# Designing a nanobody against a small secreted protein from Cercospora

Target, a small secreted protein from Cercospora: MKSTIILALSALSGFALAGNDHSEHNCCFRNDGTGQKWATHQELTKKACGDFAQGTYDSGVCTENANIRRIDGAAFEAACKAHSGEVHIVDKDHVKGAYRGTC

Starting nanobody, numbered sequentially along its chain: QVQLVESGGGLVQTGGSLRLSCAASGRTSSIYFMGWFRQAPGKEREFVSSIWLKYDVTFYANSVKGRFTISRDNAKNTVYLQMNSLKAEDTAVYYCAANLSKYPGYSEEEEYDYWGQGTQVTVSS

Structure prediction before any mutation:
């Protein structure tokens, strides 16, 4: 009813604060088993998340605590590649960082 | 406490090369990232390059990719910035920075806890 305008303004204030929503990070990989298509890699995402004390791993994504510090996407991708050998991915070009549990 | 000391700045002609050094001392075992920023007169300080020491993974601003190389000396907590193919636009004071937090970030200056006093690089035509 009359509170709709207030709720809409609250929702719109997110544009001014965030700019881009990169709060959930994940690793992606590709190989013959994925048909050379990018797919999410839950174990690799969990390992990469361990490099970020502000990151919490749950259900395939590493979620930043922005009250502490945002997770830089390029740094998260570097962590994905750095842990790729631990999940038996030899070619680091077959690993990348992505967001929101997607590829 | 960490102290950072830059060296290697100077005057060089366009197309020339310089190598900057940054030596870290003090509580260096807690350093996660070391990086380089620069500030030209009248401009904001901007990211140049950084290295994630644990993994030897390097990052570069787009304006310096292919021309600048960051590297480090394993034994001494010293990083280097090899600057090749220098342009007038590279003229700036270059600052070394260190991040001691387990919250890695690489390109935002507020992510770095300690800063050197800077070294002047001047590229003349």
């Amino acid at each position: 009813m009359k509170s709709t305008i207030i709720l809409a303004l609250s929702a719109l204030s997110g544009f001014a604060l965030a700019g881009n929503d990169h709060s959930e990070h994940n690793c992606c990989f590709r190989n013959d088993g994925t048909g050379q298509k990018w797919a999410t890699h839950q174990e690799l995402t969990k390992k990469a998340c361990g490099d970020f004390a502000q990151g919490t791993y749950d259900s395939g994504v590493c979620t930043e605590n922005a009250n502490i510090r945002r997770i830089d996407g390029a740094a998260f991708e570097a962590a994905c590649k750095a842990h790729s050998g631990e999940v038996h991915i030899v070619d680091k070009d077959h690993v990348k960082g992505a967001y929101r549990g997607t590829c | 406490q960490v102290q950072l000391v830059e060296s290697g700045g100077g005057l060089v002609q366009t197309g020339g090369s310089l190598r900057l050094s940054c030596a870290a001392s003090g509580r260096t075992s807690s350093i996660y990232f070391m990086g380089w920023f620069r500030q030209a007169p009248g401009k904001e300080r901007e990211f140049v390059s950084s290295i994630w020491l644990k993994y030897d993974v390097t990052f570069y601003a787009n304006s310096v990719k292919g021309r600048f190389t960051i590297s480090r000396d394993n034994a001494k907590n010293t990083v280097y910035l090899q600057m090749n193919s220098l342009k007038a636009e590279d003229t700036a004071v270059y600052y070394c920075a260190a991040n001691l937090s387990k919250y890695p970030g690489y390109s935002e200056e507020e992510e770095y806890d300690y800063w050197g006093q800077g070294t002047q690089v001047t590229v003349s035509s």

All structures and binding outcomes here come from computer prediction, not from measurement.

## Trial 1

With the starting nanobody as the parent, is aspartate in place of Asn99, plus alanine in place of Ser107, an upgrade?

Prediction: No, a downgrade. In the parent, these CDR3 residues only graze the target, Asn99 at Arg69 and Ser107 at Asp72. The variant has no reliable pose, and such faint contacts do not explain why.

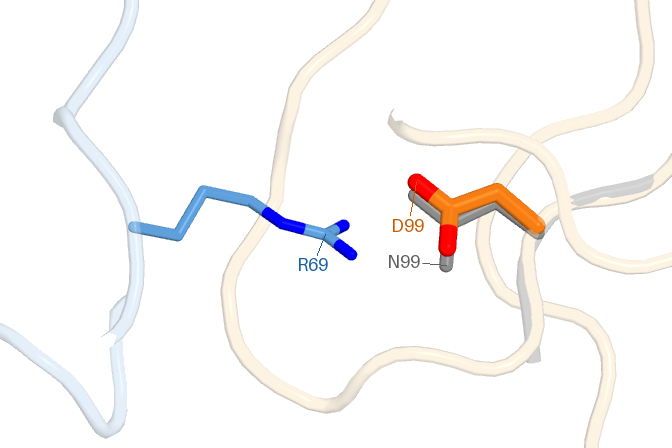
Aspartate in place of Asn99 near target Arg69, with the old side chain gray, the new one orange and target residues blue. Dashes in these pictures mark polar contacts in a single prediction; only those that persist from model to model count as bonds in the text.

## Trial 2

Is isoleucine in place of Tyr103, with tryptophan in place of Glu110, bad news for binding?

Prediction: Yes, binding suffers. Tyr103 in CDR3 rests against target Ala53, Gln54, Ile68 and Arg69, while Glu110 only brushes Arg69. The variant cannot be placed with confidence. Branched isoleucine may fit this loop surface poorly, though the bulky tryptophan could also be responsible.

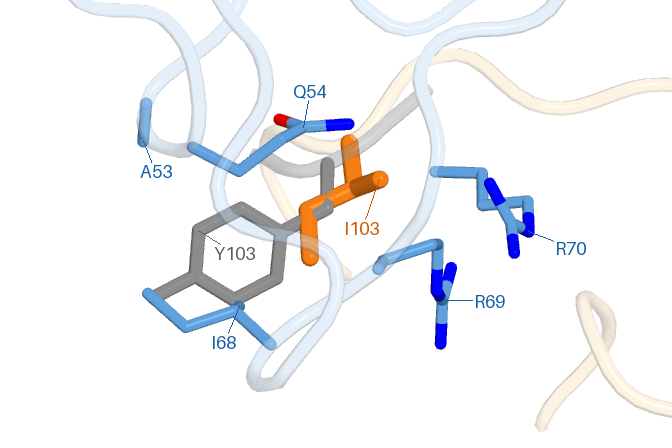
Isoleucine in place of Tyr103, with target Ala53, Gln54, Ile68, Arg69 and Arg70.

## Trial 3

How is binding affected by aspartate in place of Tyr103 and histidine in place of Gly105?

Prediction: Negatively. No dependable pose emerges. Short, charged aspartate probably cannot cover target Ile68 as tyrosine does. Histidine also adds bulk where Gly105 skims target Asp72, so either mutation could be the cause.

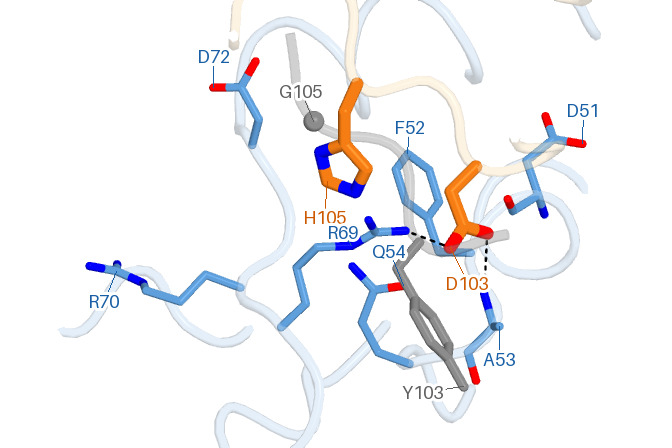
Aspartate in place of Tyr103 and histidine in place of Gly105, with target residues including Ala53, Gln54, Arg69 and Asp72.

## Trial 4

What do tyrosine in place of Trp52 and glutamine in place of Tyr55 do to binding?

Prediction: They weaken it. In CDR2, Trp52 spans target Asp51, Phe52, Ala75, Ala78 and Ala79, and Tyr55 hydrogen-bonds to target Asp51 and His83. The variant's pose is uncertain. Small alanines leave room for broad rings on the target's helix, so shrinking one ring and removing another plausibly costs packing.

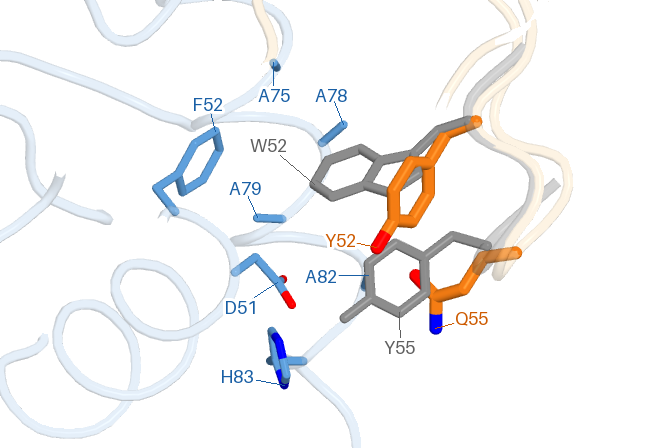
Tyrosine in place of Trp52 and glutamine in place of Tyr55, with target residues including Asp51, Phe52, Ala79 and His83.

## Trial 5

Will the variant with threonine in place of both Ser101 and Ser107 bind the target worse?

Prediction: No, about equally. The serines make only glancing contact with target Arg69 and Asp72, respectively, and neither threonine touches the target consistently. These conservative mutations at the edge of the interface seem to matter little, and the starting nanobody remains the parent.

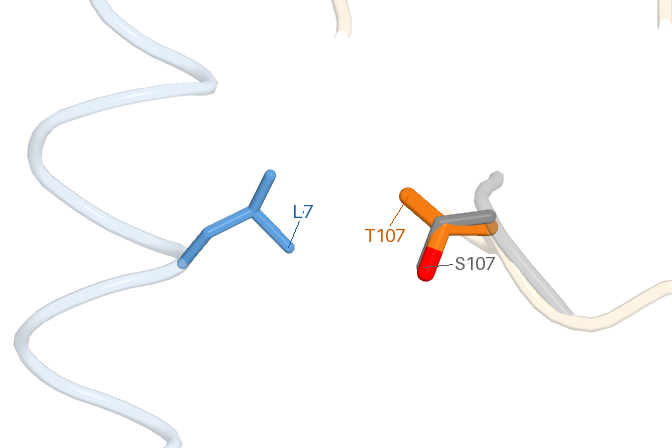
Threonine in place of Ser107, with target Leu7.

## Trial 6

True or false: arginine in place of Trp52, with tryptophan in place of Tyr103, makes the nanobody a weaker binder.

Prediction: True, it becomes weaker. Both mutations hit well-packed positions, and no trustworthy pose results. Arginine brings charge to the largely nonpolar patch around target Phe52 and Ala79, while tryptophan may be too bulky beside target Ile68. Their effects cannot be separated.

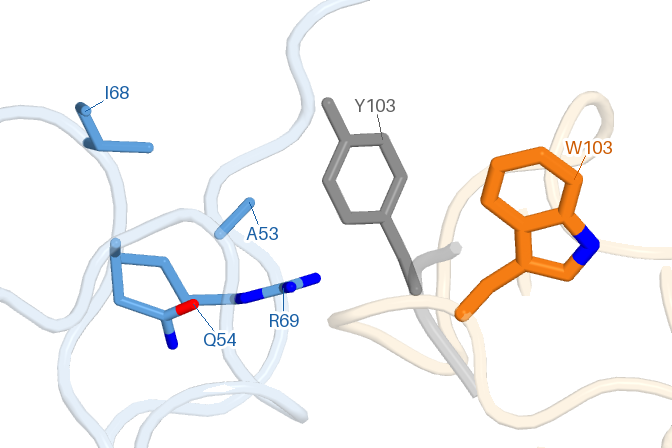
Tryptophan in place of Tyr103, with target Ala53, Gln54, Ile68 and Arg69.

## Trial 7

Is histidine in place of Tyr55, with methionine in place of Tyr103, an upgrade?

Prediction: Yes, an upgrade. His55 keeps the hydrogen bond to target Asp51 and lies against target Ala82 and His83. Met103 gives up target Ala53 but retains Gln54, Ile68 and Arg69. Binder Tyr32 and Lys102 both gain contact with target Asp51, while binder Val57 leaves target Ala78.

A smaller ring and a flexible side chain may together let the loops settle around target Asp51. Both mutations pass into the new parent.

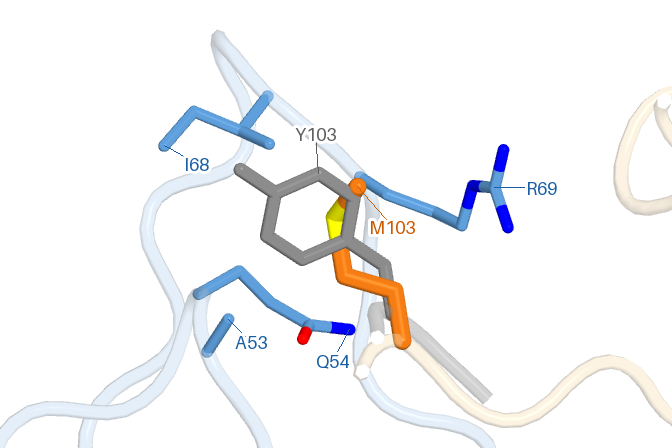
Methionine in place of Tyr103, with target Ala53, Gln54, Ile68 and Arg69.

## Trial 8

Is tryptophan in place of Phe59, with tyrosine in place of Met103, bad news for binding?

Prediction: Yes, binding suffers. Phe59 in CDR2 sits against target Ala78, whereas tryptophan only skims that helix. Tyr103 regains target Ala53 but lacks the parent's backbone hydrogen bond to target Arg69. Binder Tyr32 and Lys102 lose their new contacts with target Asp51, and binder Trp52 leaves target Phe52. A new salt bridge from binder Glu111 to target Arg69 apparently does not compensate.

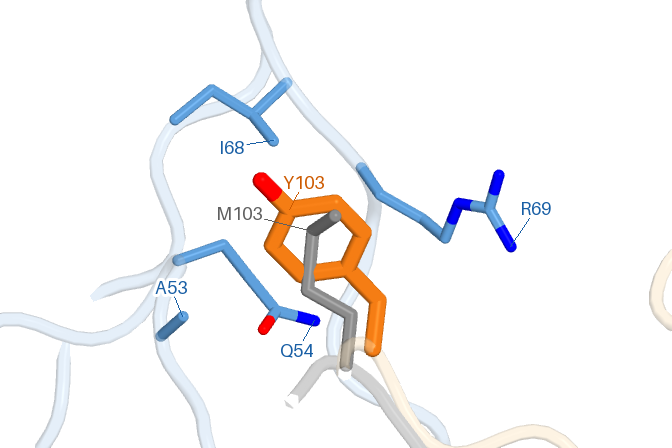
Tyrosine in place of Met103, with target Ala53, Gln54, Ile68 and Arg69.

## Trial 9

How is binding affected by glutamine in place of Lys102, threonine in place of Pro104 and aspartate in place of Glu111?

Prediction: Positively. The pose shifts. Gln102 keeps lysine's hydrogen bond to the backbone of target Gly50 and nestles against target Asp51, Phe52 and Ala53. Pro104 lay against target Phe52, whereas Thr104 forms a backbone hydrogen bond to target Gln54, perhaps helped by the backbone NH that proline lacks.

Glu111 sat near the like charge of target Asp72, and the shorter Asp111 forms a salt bridge with target Arg69. Any of these changes could contribute, and all three are carried forward.

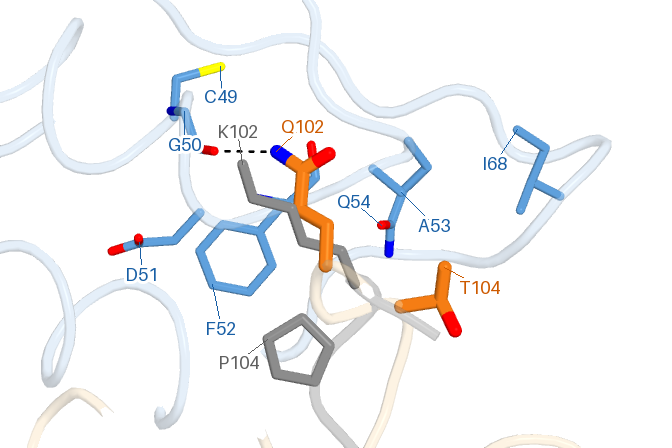
Glutamine in place of Lys102 and threonine in place of Pro104, with target residues including Gly50, Asp51, Phe52, Ala53 and Gln54.

## Trial 10

What do glutamine in place of Met103 and isoleucine in place of Thr104 do to binding?

Prediction: They weaken it. In the shifted parent, Met103 touches target Phe52 and Ala75 and pairs its backbone with target Ala53. Gln103 reaches only target Ile68. Ile104 trades the hydrogen bond to target Gln54 for contact with target Phe52. Swapping the polar and nonpolar roles of these neighbors seems to pull CDR3 out of register.

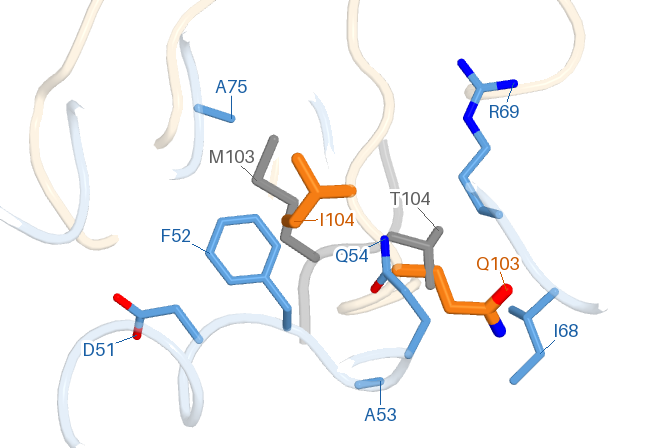
Glutamine in place of Met103 and isoleucine in place of Thr104, with target residues including Phe52, Ala53, Gln54, Ile68 and Ala75.

## Trial 11

Will the variant with proline in place of Thr58 and threonine in place of Leu100 bind the target worse?

Prediction: No, better. Neither position, in CDR2 and CDR3 respectively, has lasting target contact before or after. Elsewhere, binder Trp52 gains target Ala75 and binder Phe59 gains target Ala74, while binder Gln102 and Met103 leave target Phe52. The contacts give no clear explanation, though altered loop shape is possible. Both mutations join the parent.

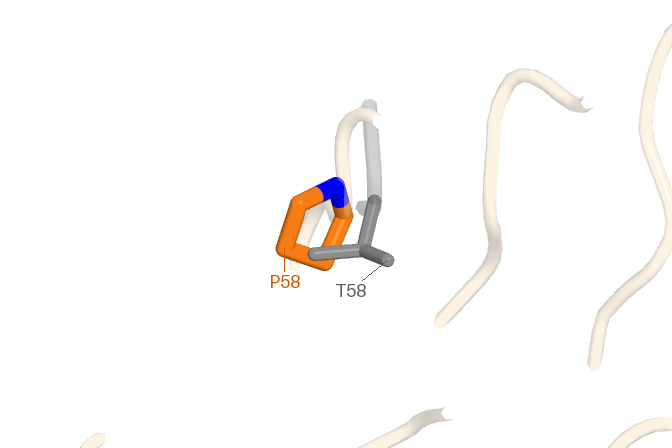
Proline in place of Thr58, with no target residue near enough to be drawn.

## Trial 12

True or false: tryptophan in place of Tyr106, with lysine in place of Glu108, makes the nanobody a weaker binder.

Prediction: True, it becomes much weaker. Trp106 still lies against target Asp72 and Ala75 but loses tyrosine's hydrogen bond to Asp72. Glu108 lightly touches target Arg69, whereas Lys108 makes no stable contact. The missing hydroxyl and a positive charge near arginine are both plausible causes.

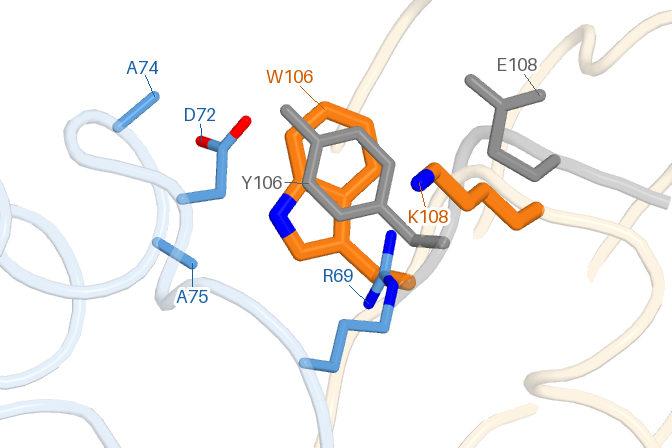
Tryptophan in place of Tyr106 and lysine in place of Glu108, with target Arg69, Asp72, Ala74 and Ala75.

## Trial 13

Is lysine in place of Asn99, with aspartate in place of Ser107, an upgrade?

Prediction: Yes, an upgrade. Neither position holds the target in the parent. Lys99 still does not, but Asp107 forms a salt bridge with target Arg69, and binder Met103 regains target Phe52. The added charge pairing is a likely contributor, though an indirect role for lysine cannot be excluded. Both mutations are kept.

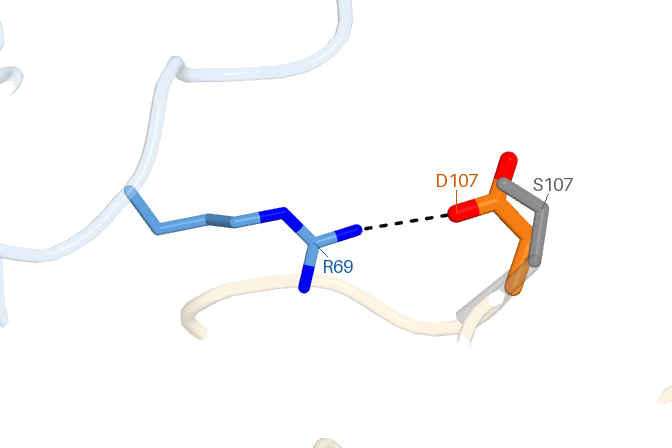
Aspartate in place of Ser107, with target Arg69.

## Trial 14

Are lysine in place of Gln102, tyrosine in place of Met103 and proline in place of Thr104 bad news for binding?

Prediction: Yes, binding suffers badly. The parent's three residues hydrogen-bond along the target from Gly50 to Gln54, and the variant has no credible pose. These mutations restore the starting residues, which suggests that what a loop tolerates depends on the changes made around it.

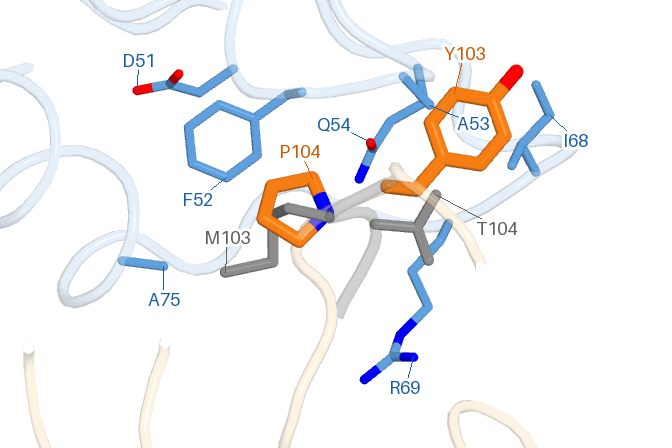
Tyrosine in place of Met103 and proline in place of Thr104, with target residues including Phe52, Ala53, Gln54 and Ile68.

## Trial 15

How is binding affected by glutamine in place of His55, phenylalanine in place of Tyr106 and tryptophan in place of Asp107?

Prediction: Very negatively. The parent residues make polar contacts with target Asp51, Asp72 and Arg69, respectively. The mutations remove a ring, a hydroxyl and a negative charge, and the variant cannot be positioned reliably. Disturbing all three contacts probably explains the drop, but their shares are unknown.

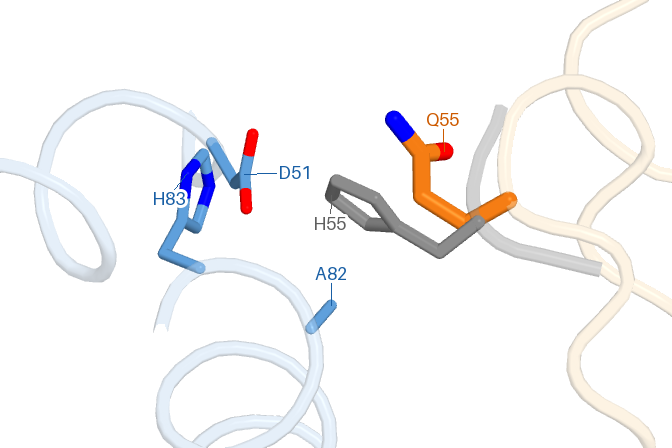
Glutamine in place of His55, with target Asp51, Ala82 and His83.

## Trial 16

What do threonine in place of Trp52 and valine in place of Met103 do to binding?

Prediction: They weaken it greatly. Trp52 and Met103 both press on target Phe52, and Trp52 also covers target Asp51 and Ala79. No convincing pose remains, possibly because the short, branched replacements cannot fill that nonpolar space.

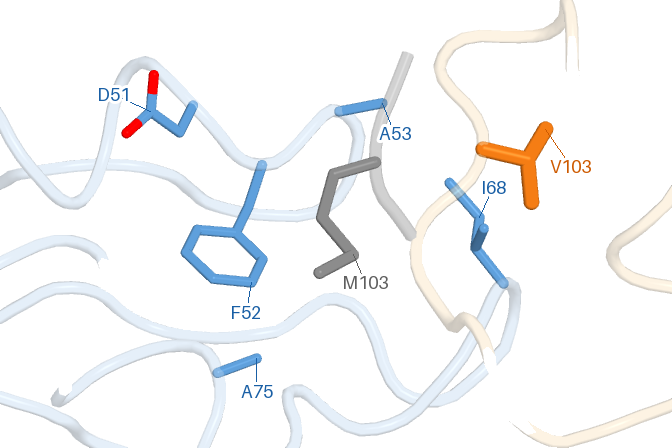
Valine in place of Met103, with target Asp51, Phe52, Ala53, Ile68 and Ala75.

## What the target wants from a binder

The best design comes from trial 13 and carries the mutations of trials 7, 9, 11 and 13. It is predicted to bind far better than the starting nanobody, with a confidently modelled interface.

Final sequence: QVQLVESGGGLVQTGGSLRLSCAASGRTSSIYFMGWFRQAPGKEREFVSSIWLKHDVPFYANSVKGRFTISRDNAKNTVYLQMNSLKAEDTAVYYCAAKTSQMTGYDEEEDYDYWGQGTQVTVSS

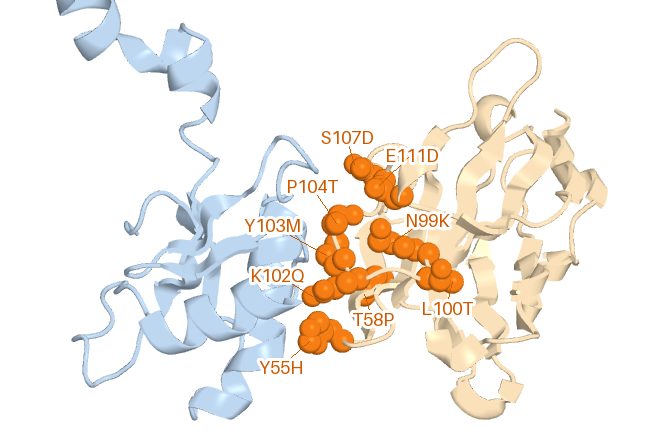
The final complex, with the target pale blue, the binder pale orange and side chains that differ from the start as orange spheres.

Because mutations come in groups, the preferences at single positions are inferences. In CDR2, the predictions favor broad, nonpolar Trp52 over target Phe52 and Ala79, with Val57 and Phe59 against the target's helical alanines. Target Asp51 takes a salt bridge from binder Lys54 and a hydrogen bond from the ring of binder His55.

In CDR3, they favor polar Gln102, flexible nonpolar Met103 and small Thr104 along the target from Gly50 to Gln54. Binder Tyr106 supplies a hydrogen bond to target Asp72, and the acidic binder residues Asp107, Glu108 and Asp111 form salt bridges with target Arg69.

The predictions argue against replacing binder Trp52, putting short, branched or polar side chains at binder position 103, removing the hydroxyl of binder Tyr106, or giving up the negative charges that face target Arg69.